Target, a eukaryotic NifU N-terminal domain-containing protein associated with NIF system FeS cluster assembly: RLYHENVIDHYENPRNVGAMDKNAKDVGTGLVGAPACGDVMKLQIQVDENGTIVDSKFKTFGCGSAIASSSVATEWLKGKSVEDCLKIKNTDIASHLKLPPVKLHCSMLAEDAIKAAISDYKRKQ

Starting design, a 64-residue minibinder: QHYTLYFKKGETKKEIYEVLSKNFLKENEEDFKEMSKKEKDRFLKENYEFLDETLEEIEEILKQ

Structure prediction before any mutation:
């Protein structure tokens, strides 16, 4: 296969696939889409009283790189504060997955999904 | 809810579906070459199930 082993791992064994109640006060939801790329990501975070991510779930319409980017993102969010999650950059995700240039938009969309989920959580507080 | 969407306001559910589906299939052309028929059928089923679920939510956001 042409994908890096990390993409294959997250694509074949995606972490944190699922959904949360978007109406819960402690849940933030990011629903982002890039129609020109044919990608849609829904990423959700559950945040405790101290501002720490205790769980994260995702669903994706897209290619293997989009699935892998979402899977990596949800794994990396767990245990971080909301503030530290904003430091996760698409370039970090893309570097870990060794994404080819034509797939870099997938890591960018994952970063957008993280930001959107955090923004939604903060709005509810 | 917070949503980041690169769709035009006023697009119908059908227009949204068609754009996403067309570009999804194009982006996956090379990946499909490496899949068995069974793998491809499952991949398509799972992806389009999610797309169907979320289209209503996308359409609601775009009407605001």
């Amino acid at each position: 296969r042409l994908y890096h082993e990390n993409v294959i791992d997250h694509y074949e064994n995606p972490r944190n696939v699922g959904a949360m109640d978007k109406n819960a006060k402690d849940v933030g939801t990011g629903l982002v889409g890039a129609p020109a790329c044919g990608d849609v990501m829904k990423l959700q975070i559950q945040v405790d009283e101290n501002g720490t991510i205790v769980d994260s779930k995702f669903k994706t319409f897209g290619c293997g790189s989009a699935i892998a980017s979402s899977s990596v993102a949800t794994e990396w969010l767990k245990g971080k504060s909301v503030e530290d999650c904003l430091k996760i950059k698409n370039t970090d995700i893309a570097s870990h997955l060794k994404l080819p240039p034509v797939k870099l938009h997938c890591s960018m969309l994952a970063e957008d999904a993280i930001k959107a989920a955090i923004s939604d959580y903060k709005r509810k507080q | 809810q917070h949503y980041t969407l690169y769709f035009k306001k006023g697009e119908t559910k059908k227009e949204i579906y068609e754009v996403l589906s067309k570009n999804f299939l194009k982006e996956n052309e090379e990946d499909f070459k490496e899949m068995s028929k069974k793998e491809k059928d499952r991949f398509l089923k799972e992806n389009y199930e999610f797309l169907d679920e979320t289209l209503e939510e996308i359409e609601e956001i775009l009407k605001q």

The site spans the target's Leu31–Gly33 strand, the stretch from Pro35 to Val40, and a surface around Phe61 flanked by Lys22, Lys42 and Lys59. The binder pairs its own short strand with the target's and lays two helices over the rest. All structures and changes in binding described here are computed, not measured. Each step mutates the working design, the best binder so far, and is judged against it.

Step 1. What does F7L/N28Y/E34Q/M35F do, in the first helix and the loops on either side?

Result: The modelled interaction gets weaker. Binder Leu7 still meets target Pro35, but binder Tyr28 lets go of target Cys63. The binder's Gln34 and Phe35 newly reach the target's N-terminal region, including Tyr3 and Tyr11, which apparently does not make up for losses elsewhere.

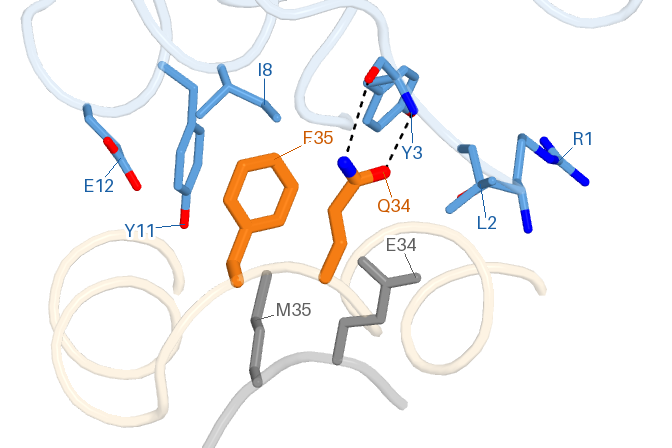
E34Q/M35F near target Leu2, Tyr3, Ile8 and Tyr11, with old side chains gray, new ones orange and target residues blue. Only one of the repeated predictions is pictured each time, with dashes for its possible hydrogen bonds; the text counts only contacts that most of the models share.

Step 2. How does Y3V/N23S/F24A/I58F fare, across the strand and both helices?

Result: It underperforms badly in silico. Binder Val3 only grazes target Leu31, Ser23 moves its hydrogen bond from the target's Pro35 backbone to Ala36, and Ala24 loses target Gly62. Binder Phe58 adds contact with target Leu31, but losing the aromatic rings at 3 and 24 may cost more.

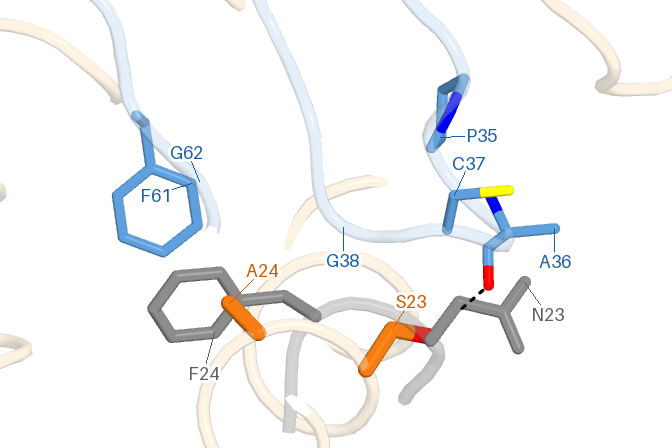
N23S/F24A beside target Pro35, Ala36, Gly38 and Phe61.

Step 3. What follows from N23D/L51Q, one mutation in each helix?

Result: The pair is predicted to be very harmful, and the binder can no longer be placed reliably. Binder Asn23 had donated a hydrogen bond to the target's Pro35 backbone, which aspartate cannot do. Binder Leu51 had covered target Phe61, a poor partner for polar glutamine. Either could be responsible.

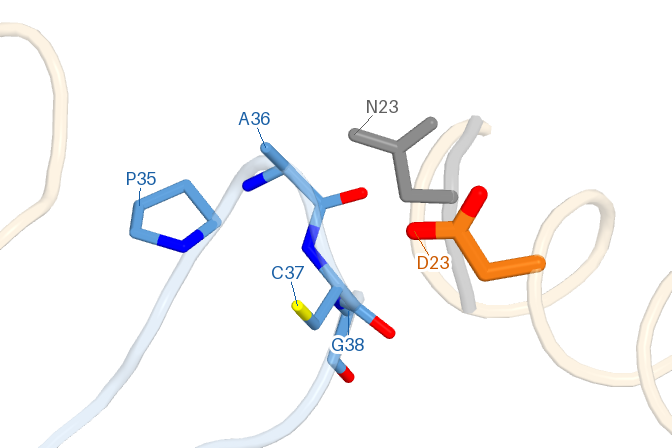
N23D beside target Pro35, Ala36, Cys37 and Gly38.

Step 4. What is the effect of T4I/Y48F, in the strand and second helix?

Result: The modelled interaction gets stronger, and this becomes the working design. Binder Ile4 keeps threonine's backbone pairing with target Leu31 and Gly33 and its contact with Val32, while also reaching target Asp112 and Ala116. Binder Phe48 stays against target Phe61 without the hydroxyl. Better nonpolar packing is a plausible cause, though neither mutation is tested alone.

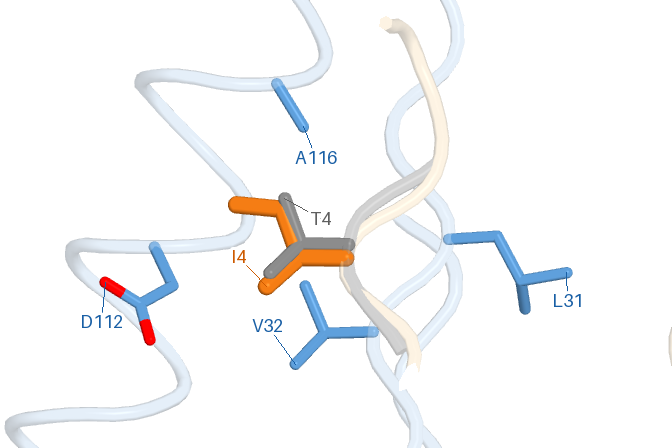
T4I among target Leu31, Val32, Asp112 and Ala116.

Step 5. How does the second helix respond to F50V/I61T?

Result: The change is predicted to be harmless but no gain, so it is not kept. Binder Val50 gives up target Val40 and Lys42 but retains Lys59, Thr60 and Phe61. Binder Ile61 had only brushed target Leu31. The full reach of the ring at 50 seems dispensable here.

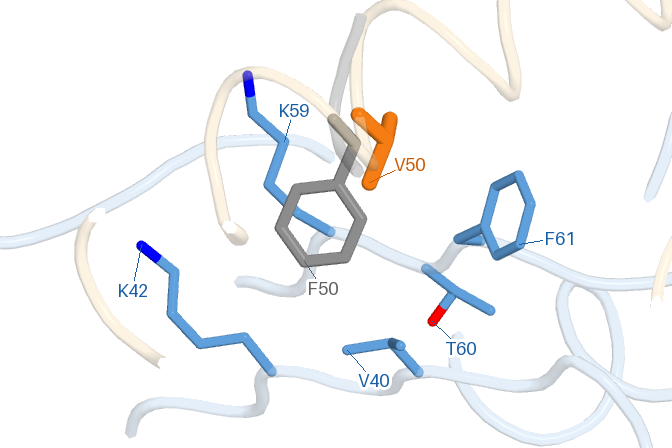
F50V facing target Val40, Lys42, Lys59, Thr60 and Phe61.

Step 6. What about L5Y/E27Y/F43M/L51V, in the strand and both helices?

Result: Predicted binding falls sharply. Binder Tyr5 settles against target Val32, Tyr27 hydrogen bonds to target Val102 and His105, and Val51 still touches target Phe61. However, binder Met43 loses phenylalanine's hold on target Tyr11 and Ile67, and binder His2 loses its backbone pairing. These losses may outweigh the gains.

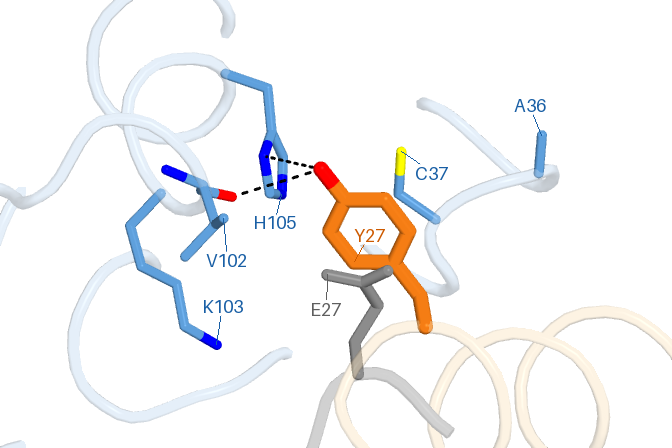
E27Y near target Cys37, Val102, Lys103 and His105.

Step 7. What happens with F7R/S21T/E30Q/E57K, in the loop after the strand and both helices?

Result: It underperforms in silico. Binder Glu57 had formed salt bridges with target Lys22 and Lys42, and lysine puts a like charge there instead. Binder Arg7 also abandons target Gly33 and Pro35. Binder positions 21 and 30 were marginal to the interface, making them less likely causes.

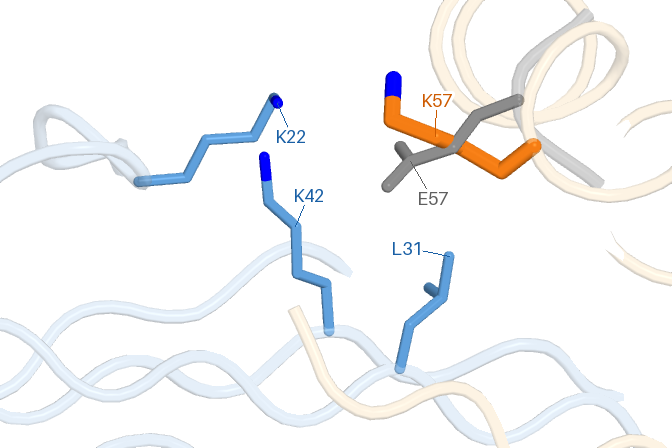
E57K beside target Lys22, Leu31 and Lys42.

Step 8. How does F50Y/E57Y, with two tyrosines on the second helix, compare?

Result: The modelled interaction gets much weaker. Binder Tyr57 lies against target Lys22 and Lys42 but has no charge to pair with them. Binder Tyr50 loses target Val40, Lys42 and Phe61, perhaps because its hydroxyl fits poorly there. Farther away, binder Tyr6 loses its hydrogen bonds to target Gly33 and Asp112.

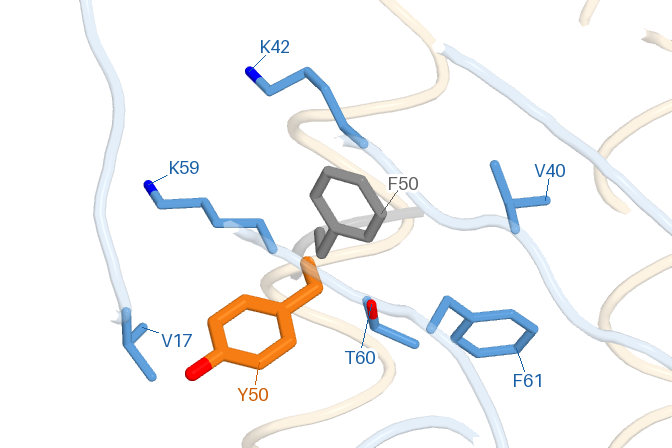
F50Y facing target Val40, Lys59, Thr60 and Phe61.

Step 9. What comes of Y3H/E27R/F43Y/F50K, spread over the strand and helices?

Result: The set is predicted to be strongly harmful. Binder Arg27 hydrogen bonds to target His105 but brings positive charge close to Lys103. Binder Lys50 keeps only target Thr60, so a charged chain seems a poor substitute for nonpolar cover. Binder His3 slips from target Leu31, while Tyr43 trades target Ile67 for a hydrogen bond to Gly62.

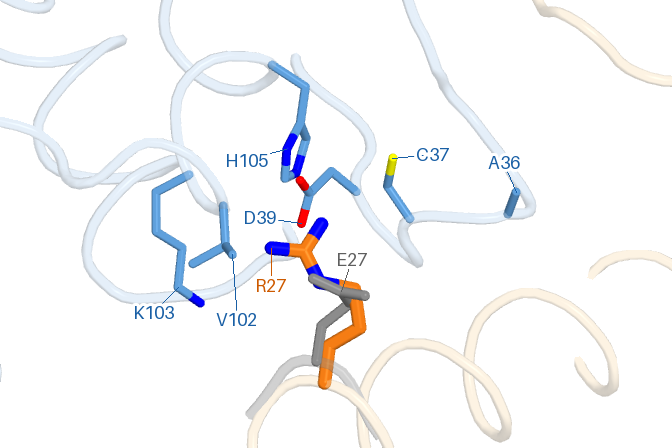
E27R near target Cys37, Asp39, Lys103 and His105.

Step 10. What does Q1R/E11M/E27N/D31A do, at the N-terminus, a loop and the first helix?

Result: It outperforms the working design in silico and replaces it. Binder Asn27 hydrogen bonds to the target's Cys37 backbone, giving up the link to Lys103. Binder Ala31 drops aspartate's bond to target Tyr3, Arg1 holds target Ser119 through its own backbone, and Met11 stays out of the interface. Shedding acids may help, since Glu27 started out near target Asp39, but no single mutation can be credited.

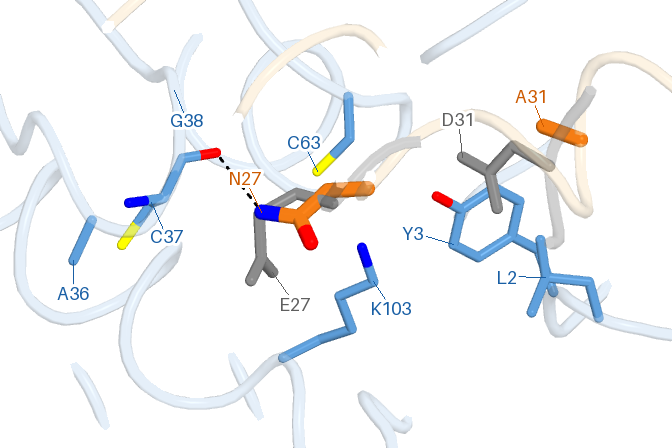
E27N/D31A near target Leu2, Tyr3, Cys37 and Lys103.

Step 11. How does F7L/F24Y/E53K/E57Q fare, in a loop and both helices?

Result: Predicted binding drops steeply, and the binder shifts position. Its Lys53 and Gln57 lose the salt bridges to target Lys59, Lys22 and Lys42. Binder Tyr24 leaves target Gly38, Phe61 and Gly62 for Cys63, and Leu7 loses target Gly33 and Pro35. Several likely anchors go at once.

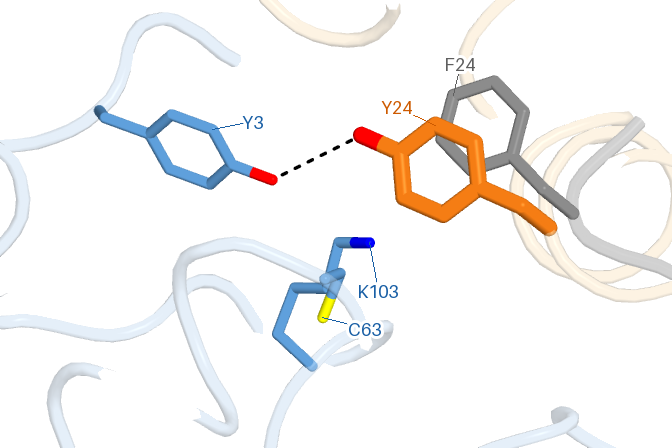
F24Y near target Tyr3, Cys63 and Lys103, with the old binder laid onto the new pose.

Step 12. And L5I/F48Y/F50L/E53R, in the strand and second helix?

Result: The modelled interaction gets weaker. Binder Arg53 faces target Lys59 with a like charge, replacing a salt bridge, and Tyr48 leaves target Phe61. Binder Ile5 moves from target Val32 to Leu31. Binder Leu50 keeps the same partners as the tolerated valine of step 5, so the charge reversal is the stronger suspect.

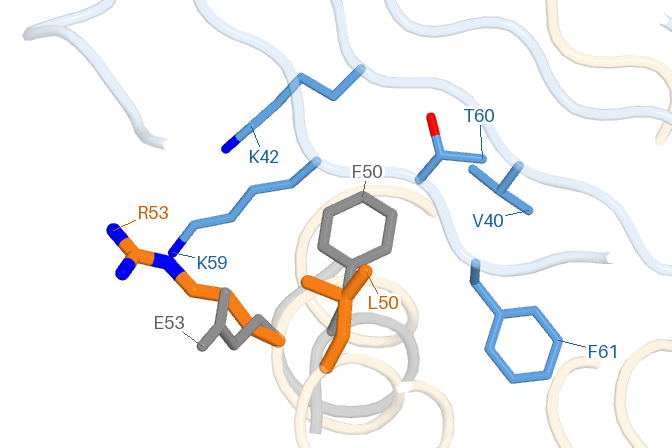
F50L/E53R beside target Lys59, Thr60 and Phe61.

Step 13. What do the charges of Y3E/N23R do in the strand and first helix?

Result: They are predicted to be harmful. Binder Glu3 makes little contact with target Leu31, which tyrosine had covered. Binder Arg23 spreads over target Ala36 to Gly38 but, like serine earlier, bonds to the Ala36 backbone instead of Pro35. Asparagine's length may suit this turn better.

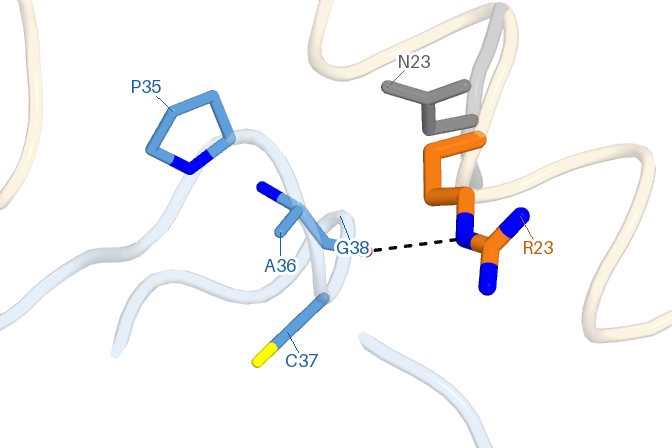
N23R over target Pro35, Ala36, Cys37 and Gly38.

Step 14. What is the effect of R1Q/Y6G, at either end of the strand?

Result: The variant underperforms in silico. Binder Tyr6 had bonded to target Gly33 and Asp112 and rested against Ala34 and Leu109. Glycine loses all of this, and its flexibility may explain why the neighbouring strand pairing frays. Binder Gln1 also releases target Ser119.

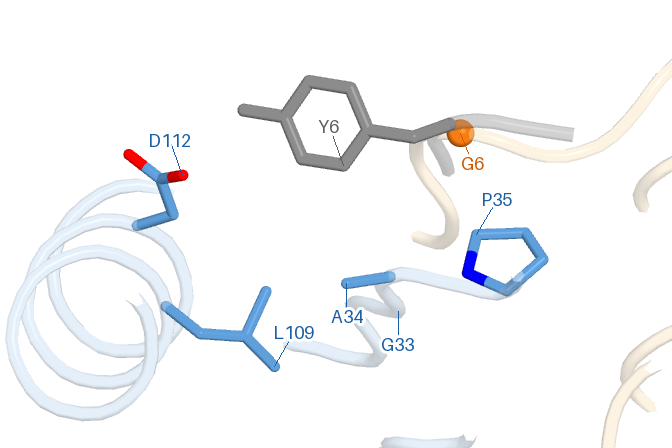
Y6G near target Gly33, Ala34, Leu109 and Asp112.

Step 15. How does the first helix take L20F/A31D?

Result: The modelled interaction gets far weaker. Binder Phe20 adds target Gly33, Ala34 and Pro35 to leucine's contacts, and Asp31 bonds to target Tyr3 and Gly64, while binder Ile58 loses target Val40. These mostly added contacts do not explain the drop, though the larger ring may crowd the interface.

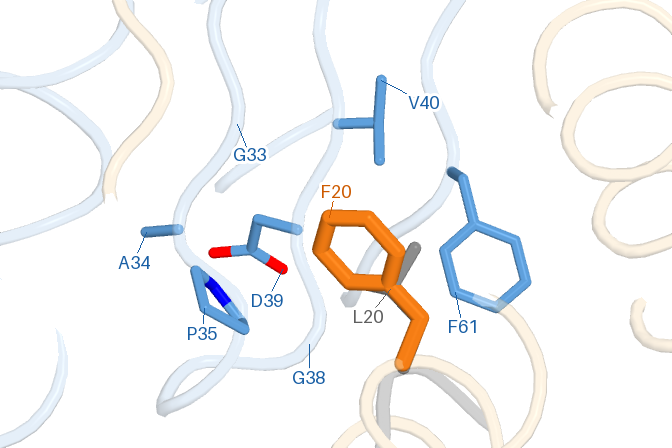
L20F among target Gly33, Pro35, Gly38 and Val40.

Step 16. What results from Y3E/V19I/N27L/L51F, in the strand and both helices?

Result: It falls far behind in silico. Binder Glu3 again leaves target Leu31 largely uncovered, and the side chain of Leu27 cannot hydrogen bond to the target's Cys37 backbone. Binder Ile19 and Phe51 retain target Pro35 and Phe61, respectively, although their extra bulk could add strain.

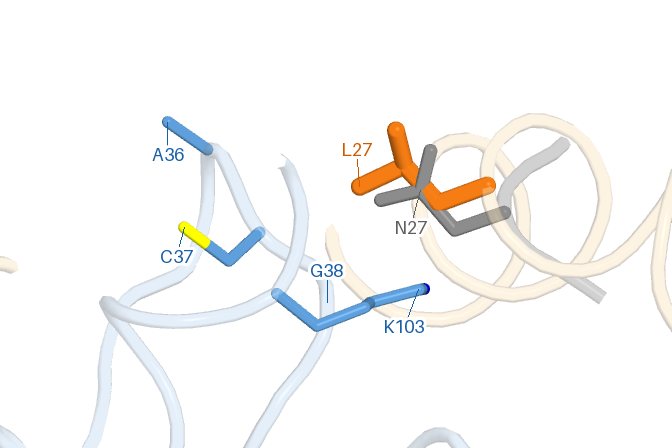
N27L near target Ala36, Cys37 and Lys103.

Step 17. What does R1H/E30A do, at the N-terminus and in the first helix?

Result: Predicted binding is essentially unchanged, and the working design stays. Binder His1 loses the hydrogen bond to target Ser119, while Ala30 touches target Leu2 as glutamate did. Neither original side chain appears essential.

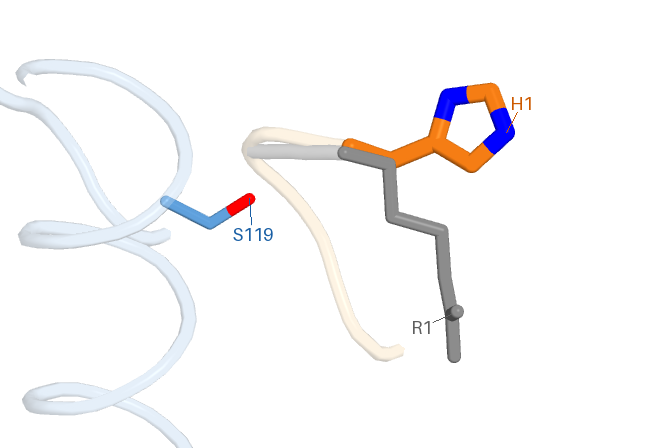
R1H beside target Ser119.

Step 18. How does L5F/N23D/N28E/E57D fare, in the strand and both helices?

Result: It is predicted to be very harmful. Binder Asp23 loses the hydrogen bond to target Pro35, and the shorter Asp57 pairs with target Lys42 but misses Lys22 and Leu31. Binder Phe5 moves from target Val32 to Gly33. A new salt bridge from binder Glu28 to target Lys103 apparently cannot compensate.

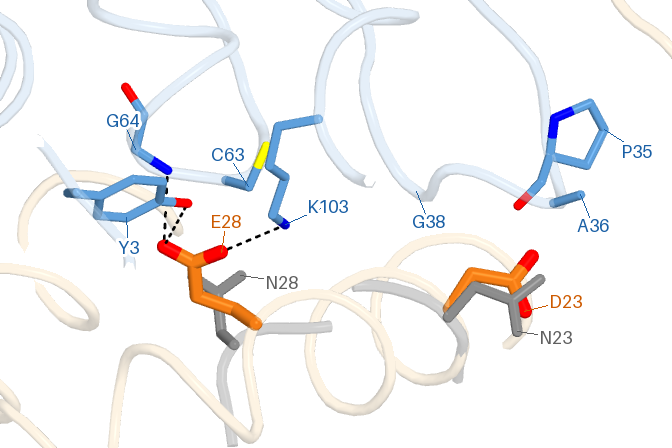
N28E/N23D near target Tyr3, Pro35, Cys63 and Lys103.

Step 19. What happens with I4E/V19Q/N28V/F48V, also in the strand and helices?

Result: The modelled interaction weakens greatly. Binder Glu4 keeps the backbone pairing but loses contact with target Asp112, which may repel it. Binder Val48 scarcely reaches target Phe61. Binder Gln19 and Val28 retain target Pro35 and Cys63, respectively, so the visible losses lie at 4 and 48.

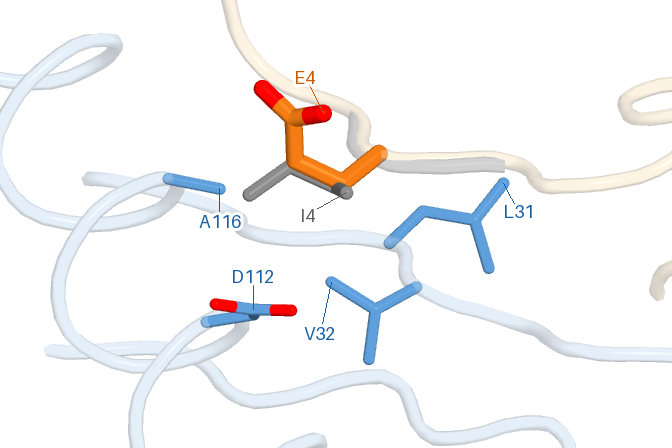
I4E among target Leu31, Val32, Asp112 and Ala116.

The best design combines T4I/Y48F from step 4 with Q1R/E11M/E27N/D31A from step 10. It far outperforms the start in silico, and its interface is predicted with confidence.

Final sequence: RHYILYFKKGMTKKEIYEVLSKNFLKNNEEAFKEMSKKEKDRFLKENFEFLDETLEEIEEILKQ

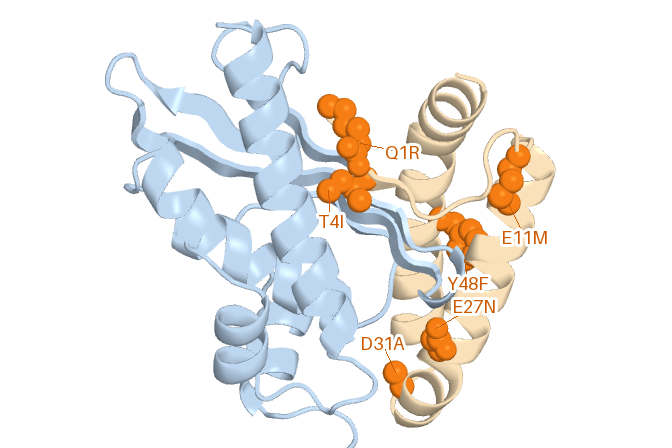
The final complex, with the target pale blue, the binder pale orange and side chains that differ from the start as orange spheres.

Because mutations came in groups, preferences at single positions are inferences. The predictions favor a binder strand paired with target Leu31–Gly33, carrying tyrosine at 3 over Leu31, isoleucine at 4 against Val32, and tyrosine at 6 bonded to Asp112. On the first helix, they favor leucine at 20 over target Val40, phenylalanine at 24 against Gly38 and Phe61, and asparagines at 23 and 27 to bond with the target's Pro35 and Cys37 backbone.

On the second helix, they favor nonpolar side chains at 48, 50 and 51 around target Phe61, with some freedom of size at 50. Glutamate is preferred at 53, facing target Lys59, and at 57, facing Lys22 and Lys42. Binder positions 1, 30 and 61 look tolerant.

The predictions disfavor positive charge facing the target's lysines, acids at binder positions 3, 4 and 23, and bulk added merely to touch more of the target.